# Reshaping a minibinder for an exonuclease domain-containing protein

The target was an exonuclease domain-containing protein from the PACMAD clade.

Target sequence: MTFIDILPILLAYVRSRQAPGKPVLWIAHNAKGFDVPFLNQEFDRCSAQVPSDWLFDDSLRLARKLKKIDGKKNLVNLEALGKRYGNSLEDPSHRAMPNVEALCNILPKITLDLKLTCDDLMNEAMRFSDVKKVS

Starting binder sequence: QEYSIDFLLLFLNDEEEEEELEIAIAKIRKDENGEEEVEISIMSRKRSAAAAALAEEEDDDDDDDDDEEEQ

Backbone model:
């Protein structure tokens, strides 16, 4: 199955979960540098545009605000954030927590530390169209 | 080549109950053969009024009160 086959299903599903007039917020760690450009490229391959009410936040960008709170430069990758918040049980091998599951555990803690509400995340969000496509 | 990208999706709904948050996971993969798949699953739903009141009491936590200058 290719993305052109998936795209109409993805669009319909996302639209079905959105309230009328409300955007959907997409969040990934390093979303601006990785996930969003790749998704933009897939839409472009299908001659489709990402809906203008798809917004994104980058949890890496949010985590960098934590480093200023600590007074030192902190590591901001998902593994380091997991250790900061007690997410792993002494897993020295980095055994296979999927990035999105780690993010599910960590993001609420990041937003709590930064005192960000869901509305704050929406207000800080960018549009997919604001990010340049993969060259 | 192959890649895997994962997103959290947040849907804010304020029609039936005062603000309700739905959280989902989207996984988008392209394997080495060029086959692509998307999987979306619902993680949770939160009522904004009751959940916000209980969840927000954690902002009294001082363990990361790093009074740094703003950016």

Every structure and outcome here reflects a prediction model's view of the interface, not a laboratory measurement.

## The first strand and its neighbours

The first mutant changed the binder's phenylalanine 7 to tyrosine, alanine 55 to lysine and aspartate 65 to serine. It scored far below the starting baseline and could not be placed reliably. First-strand Phe7 had nestled among target residues including Trp26, Ile27 and Val36, where a hydroxyl may be costly to bury. The other replacements lay in loops with little contact, but their effects were not separated.

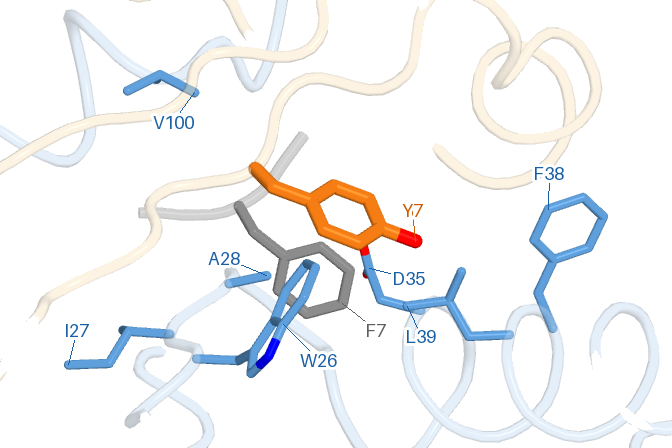
Phenylalanine 7 to tyrosine near target Trp26, Ile27 and Asp35, with the old side chain gray, the new one orange and target residues blue. Only one of the repeated predictions is pictured each time, with dashes for its possible hydrogen bonds; a bond that most other predictions lack is treated as absent in the text.

Aspartate 6 to serine, phenylalanine 11 to asparagine, isoleucine 28 to leucine and glutamate 36 to glutamine together scored far below the baseline. No dependable complex emerged. Binder Phe11 had covered target Val14, Arg17, Gln18 and Val24, a patch that a small, polar asparagine probably could not fill.

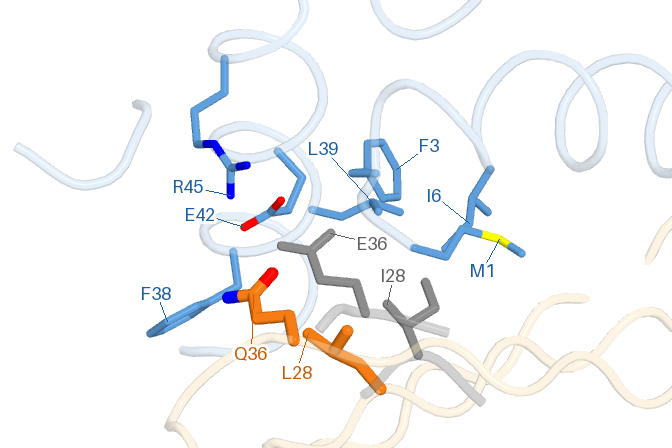
Glutamate 36 to glutamine and isoleucine 28 to leucine, overlaid on the earlier pose near target Phe3, Leu39 and Glu42.

With aspartate 6 to valine, glutamate 36 to valine and alanine 53 to leucine, the design scored above the baseline and replaced it. Binder Val6 still met target Val100. Third-strand Val36 kept the backbone hydrogen bond to target Met1, reached Ile6 and removed a negative charge beside target Glu42, which gained a salt bridge to binder Lys30. Helical Leu53 made no lasting contact, so shedding carboxylates near nonpolar surface seemed the likelier benefit.

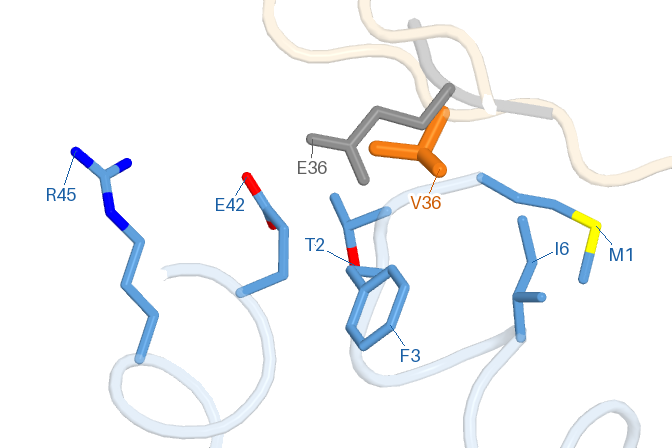
Glutamate 36 to valine beside target Met1, Phe3, Ile6 and Glu42.

## Polar and nonpolar contacts across the strands

The next mutant combined glutamate 22 to isoleucine, glutamate 37 to valine and leucine 54 to isoleucine, and scored far below the new baseline. Its placement was uncertain. Second-strand Glu22 had formed a salt bridge with target Arg17, which isoleucine cannot do. Binder Leu54 had also touched target Leu107, while Glu37 had only grazed the target.

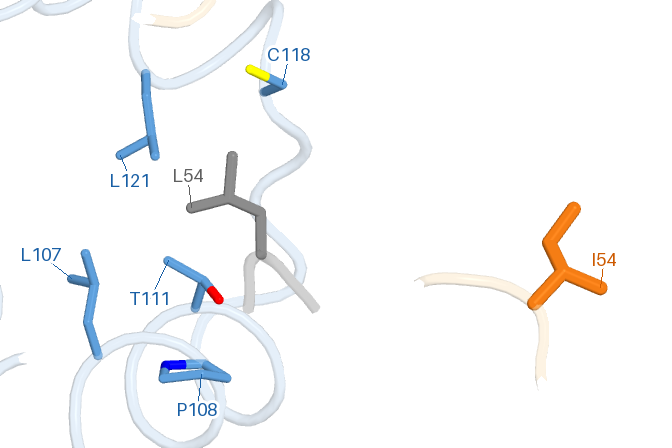
Leucine 54 to isoleucine, overlaid on the earlier pose near target Leu107 and Thr111.

Changing glutamine 1 to histidine, glutamate 35 to tyrosine and isoleucine 40 to histidine scored far below the baseline, leaving no trustworthy arrangement. Binder Gln1 had been peripheral, but Glu35 had hydrogen-bonded to the backbone of target Met1, and binder Ile40 had rested against target Tyr13. A polar histidine may have suited that spot poorly.

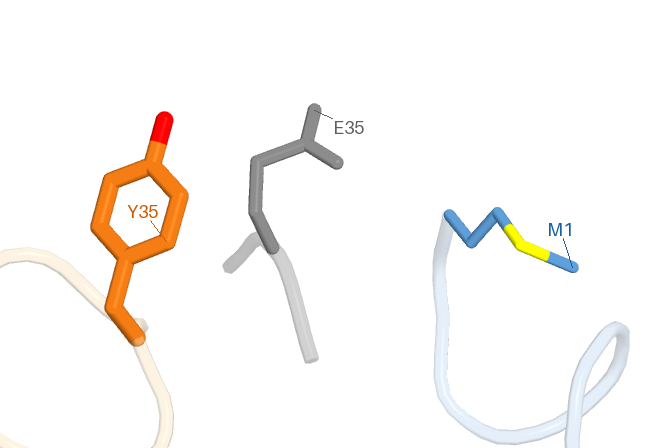
Glutamate 35 to tyrosine, overlaid on the earlier pose beside target Met1.

Tyrosine 3 to glutamate, valine 6 to leucine, leucine 9 to histidine and valine 36 to isoleucine also scored far below the baseline. The binder found no clear position. Its Tyr3 had lain against target Phe38 and hydrogen-bonded to Glu42, which a glutamate could repel. Its Leu9 had offered target Val24 and Trp26 a nonpolar surface that histidine might not match.

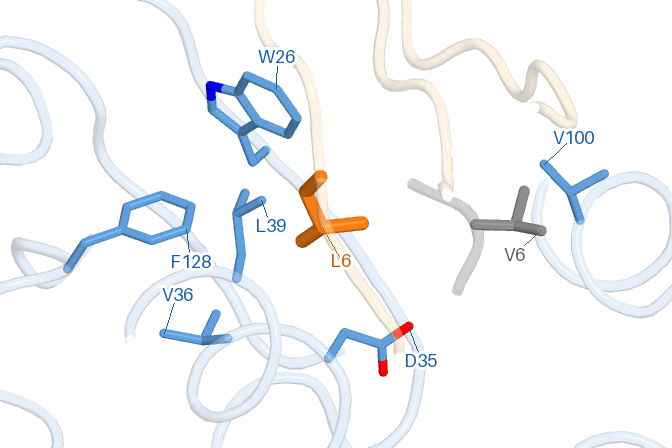
Valine 6 to leucine, overlaid on the earlier pose near target Asp35 and Val100.

A mutant carrying leucine 12 to glycine, glutamate 35 to aspartate and isoleucine 40 to leucine scored far below the baseline, with no reliable fit. Binder Leu12 had only brushed the target, so its contacts did not explain this. Glycine may have loosened the first strand, whereas the third-strand replacements were conservative.

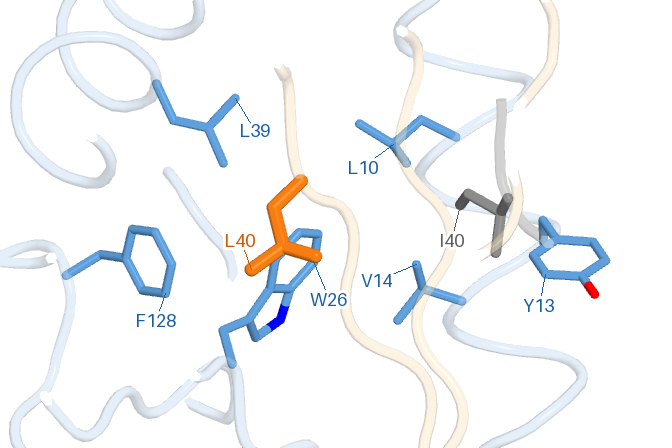
Isoleucine 40 to leucine, overlaid on the earlier pose near target Leu10 and Tyr13.

## Against the target's helices

Methionine 43 to tyrosine with aspartate 61 to alanine scored above the baseline, and both were carried forward. Third-strand Tyr43 touched target Cys104 as methionine had, and loop position 61 had no stable partner before or after. The contacts left the gain unexplained.

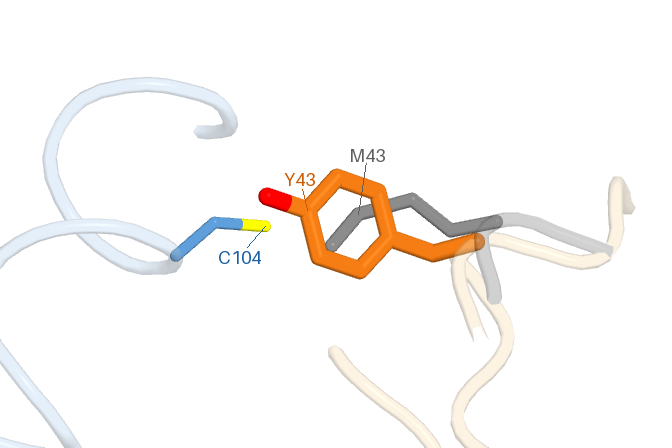
Methionine 43 to tyrosine beside target Cys104.

Next came isoleucine 5 to leucine, lysine 27 to arginine, glutamate 35 to aspartate and serine 48 to glycine. This mutant scored above the baseline and succeeded it. Binder Leu5 added target Phe38 to its contacts with Phe34 and Asp35, while the binder's own Asp35 hydrogen-bonded to the backbone of target Met1. Either could have helped, since binder positions 27 and 48 made little or no contact. Nearby, binder Phe7 traded target Ile27 for Leu39, and binder Val6 lost a backbone hydrogen bond.

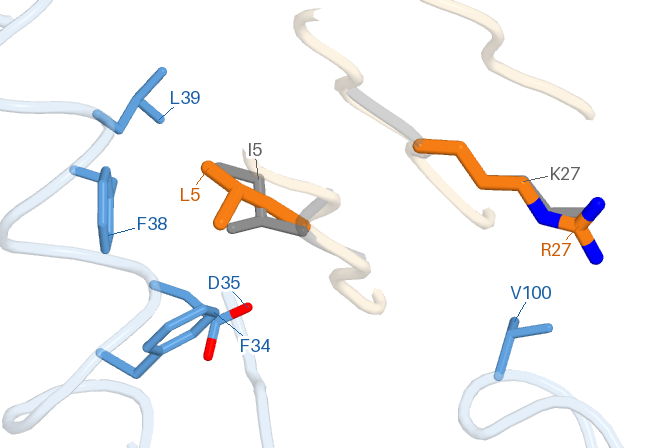
Isoleucine 5 to leucine and lysine 27 to arginine, with target Phe34, Phe38 and Val100.

Phenylalanine 7 to methionine, phenylalanine 11 to tyrosine, isoleucine 25 to glutamate and arginine 45 to glutamate scored far below this baseline. No convincing complex formed. The set removed a ring beside target Trp26 and put a charge where binder Ile25 had met target Val100 and Cys104. Those costs plausibly outweighed any relief of repulsion between binder Arg45 and target Arg17.

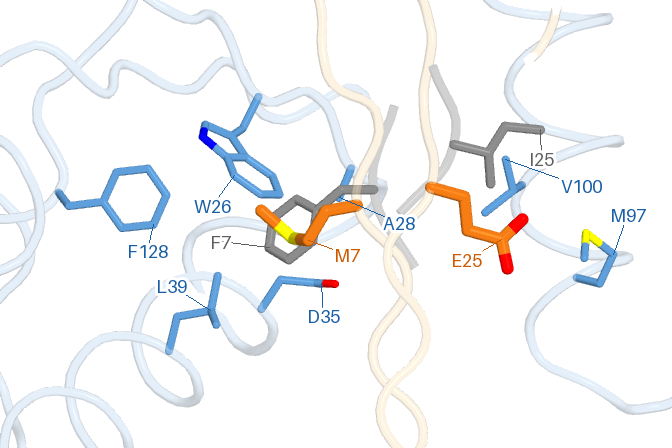
Phenylalanine 7 to methionine and isoleucine 25 to glutamate, with target Trp26, Ala28 and Val100.

Pairing isoleucine 40 to leucine with glutamate 57 to leucine scored below the baseline. Binder Leu40 reached target Leu10 as well as Tyr13, and binder Leu57 grazed target Pro108 from its loop. However, the binder shifted and its Ile25 lost target Cys104, suggesting that a local gain can cost fit elsewhere.

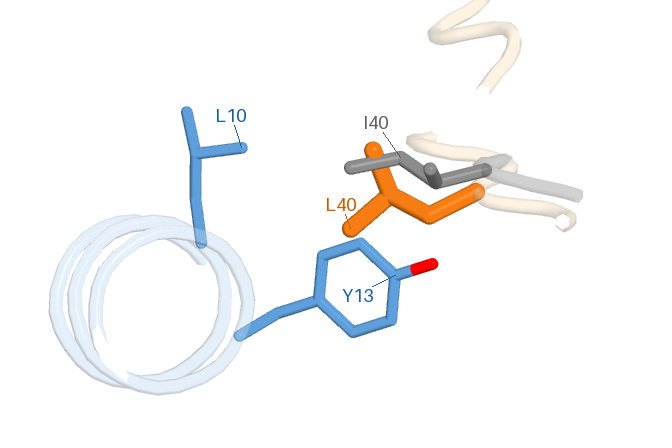
Isoleucine 40 to leucine beside target Leu10 and Tyr13.

Valine 38 to leucine, isoleucine 40 to leucine and tyrosine 43 to leucine scored about level with the baseline and were not kept. Third-strand Leu38 extended from target Ile6 to Ile9 and Leu10, while the other new leucines retained their predecessors' partners. Perhaps offsetting this, binder Ile28 lost target Leu39, and binder Asp35 lost its hydrogen bond.

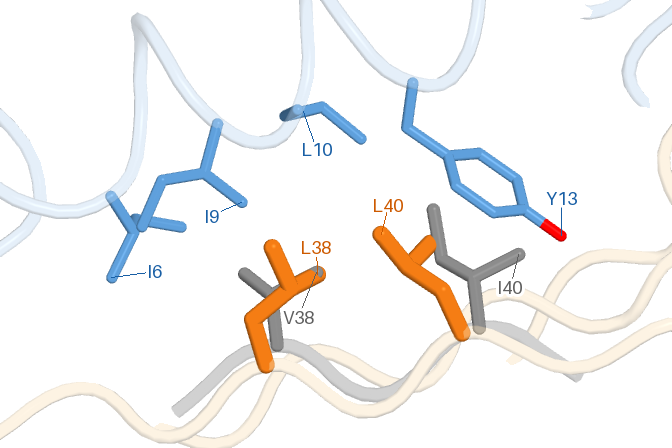
Valine 38 to leucine and isoleucine 40 to leucine, with target Ile6, Ile9, Leu10 and Tyr13.

## Backbone pairing and the side chains around it

Leucine 8 to aspartate with phenylalanine 11 to tryptophan scored far below the baseline and could not be positioned with confidence. Binder Leu8 had paired its backbone with target Ile27 and set its side chain against Leu103 and Cys104. Burying a carboxylate there was probably unfavorable, though tryptophan's bulk may have contributed.

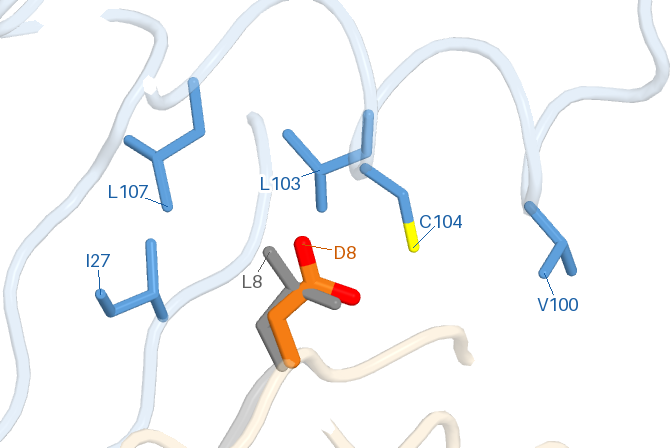
Leucine 8 to aspartate near target Ile27, Leu103 and Cys104.

When isoleucine 40 to leucine came with serine 41 to arginine, the mutant scored about the same as the baseline, which stood. Binder Leu40 again added target Leu10, and Arg41 found no consistent partner. Leucine therefore looked tolerated at position 40, hinting that its companions had driven the earlier losses.

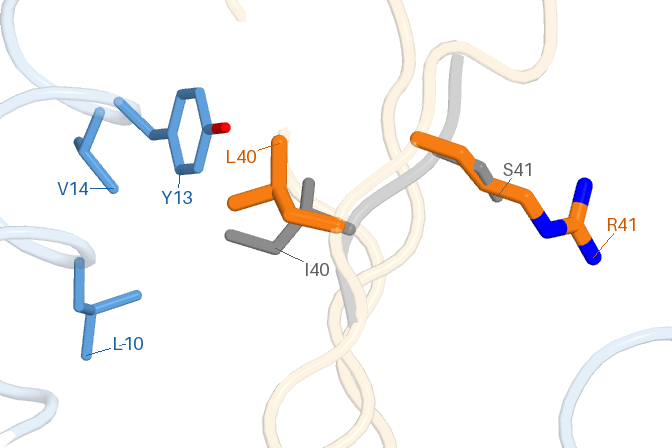
Isoleucine 40 to leucine and serine 41 to arginine, with target Leu10, Tyr13 and Val14.

Leucine 10 to serine, valine 36 to phenylalanine and leucine 54 to isoleucine scored below the baseline. Binder Ser10 kept the backbone bond to target Leu25 but lost Ile27. In the binder's loop, Ile54 kept target Thr111 but lost Cys118 and Leu121, and binder Ala52 lost its backbone bond to Cys118. Binder Phe36 additionally reached target Glu42, apparently too little to compensate.

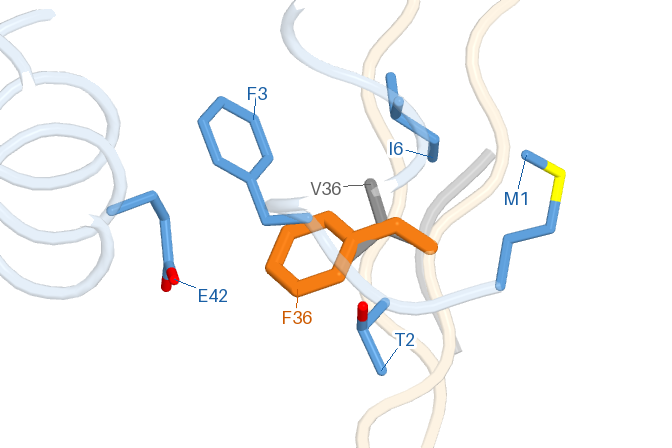
Valine 36 to phenylalanine near target Phe3, Ile6 and Glu42.

The mutant with valine 6 to asparagine, leucine 8 to isoleucine and leucine 9 to isoleucine scored on a par with the baseline and was not adopted. Both isoleucines preserved the leucines' contacts, consistent with these sites accepting similar nonpolar shapes. Binder Asn6 gained a backbone hydrogen bond to target Asp35, while target Leu39 exchanged binder Ile28 for Leu5.

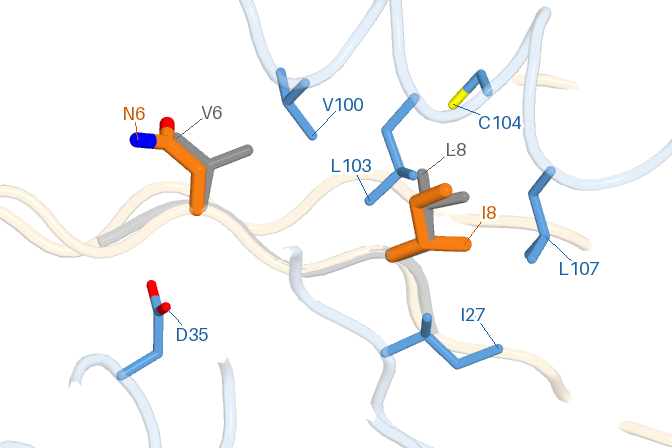
Leucine 8 to isoleucine and valine 6 to asparagine, with target Ile27, Asp35, Val100 and Leu103.

Leucine 5 to valine, asparagine 13 to histidine, isoleucine 40 to histidine and glutamate 56 to phenylalanine scored far below the baseline. The complex was too uncertain to interpret. Valine may have fallen short of target Phe34 and Phe38, and histidine again replaced the aliphatic partner of target Tyr13. The other replacements altered residues that had touched target Ala19 and Pro108.

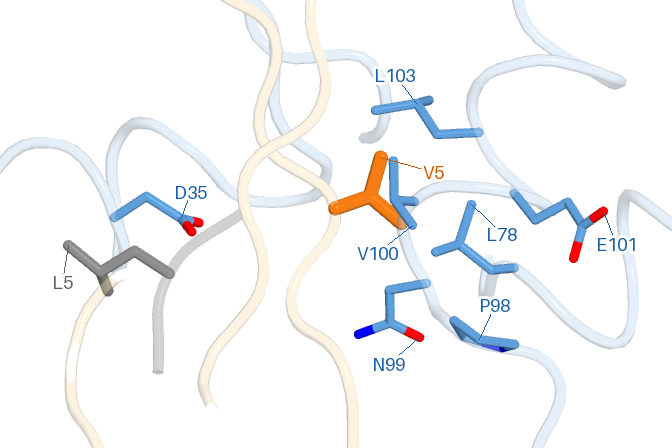
Leucine 5 to valine, overlaid on the earlier pose with target Asp35, Val100 and Leu103.

Combining tyrosine 3 to tryptophan, phenylalanine 7 to leucine, leucine 8 to phenylalanine and valine 36 to leucine scored far below the baseline, without a settled placement. Hydrophobicity alone was evidently insufficient. Losing the ring near target Trp26, or crowding target Leu103 and Cys104 with a new one, may have spoiled the fit.

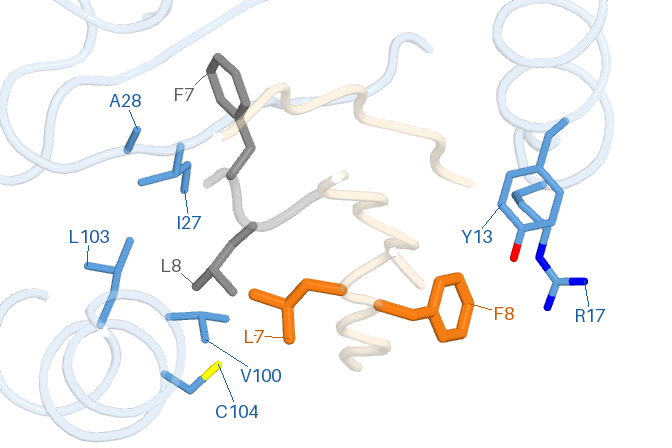
Leucine 8 to phenylalanine and phenylalanine 7 to leucine, overlaid on the earlier pose with target Ile27, Ala28 and Leu103.

Aspartate 35 to asparagine with isoleucine 42 to leucine scored roughly even with the baseline, which was retained. On the third strand, Asn35 lost the hydrogen bond to target Met1, and Leu42 gave up only glancing contacts. Binder Leu54 and Ala55 gained contact with target Pro108, possibly balancing the loss.

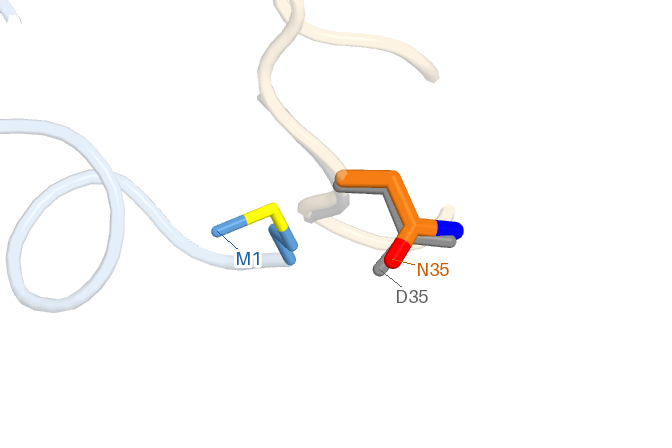
Aspartate 35 to asparagine beside target Met1.

## The whole interface

The best design scored far above the start and had a confidently predicted interface. It carried the new residues Leu5, Val6, Arg27, Asp35, Val36, Tyr43, Gly48, Leu53 and Ala61.

Final binder sequence: QEYSLVFLLLFLNDEEEEEELEIAIARIRKDENGDVEVEISIYSRKRGAAAALLAEEEDDADDDDDDEEEQ

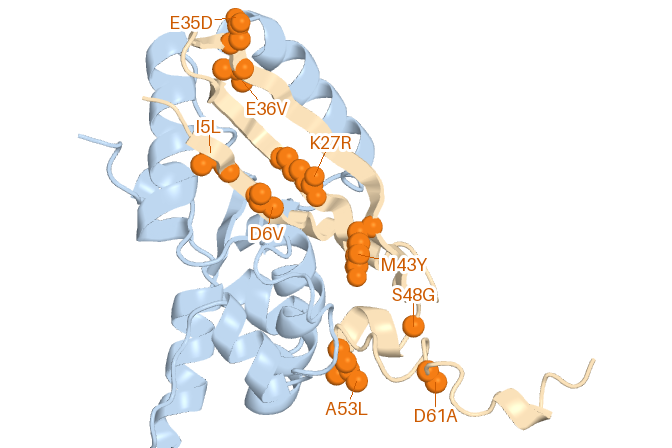
The final complex, with the target pale blue, the binder pale orange and side chains that differ from the start as orange spheres.

The predictions favored a first strand paired through binder positions 8 and 10 with the backbone of target Ile27 and Leu25. Around that pairing, they favored aromatic binder residues: Tyr3 by target Phe38 and Glu42, Phe7 by target Trp26, and Phe11 by target Val14 and Val24. Leucine suited binder positions 5, 8, 9 and 10, with isoleucine tolerated at 8 and 9.

On the other strands, they favored valine at 36 beside the target's N-terminus, aliphatic side chains at 25, 38 and 40, and salt bridges from binder Glu22 and Lys30 to target Arg17 and Glu42. The binder's loop residue Leu54 covered a further patch around target Cys118.

Because replacements always came in groups, the cautions remain inferences. The predictions disfavored sets that put charged or polar groups on these nonpolar contacts, exchanged the first strand's aromatic residues, or introduced glycine into that strand.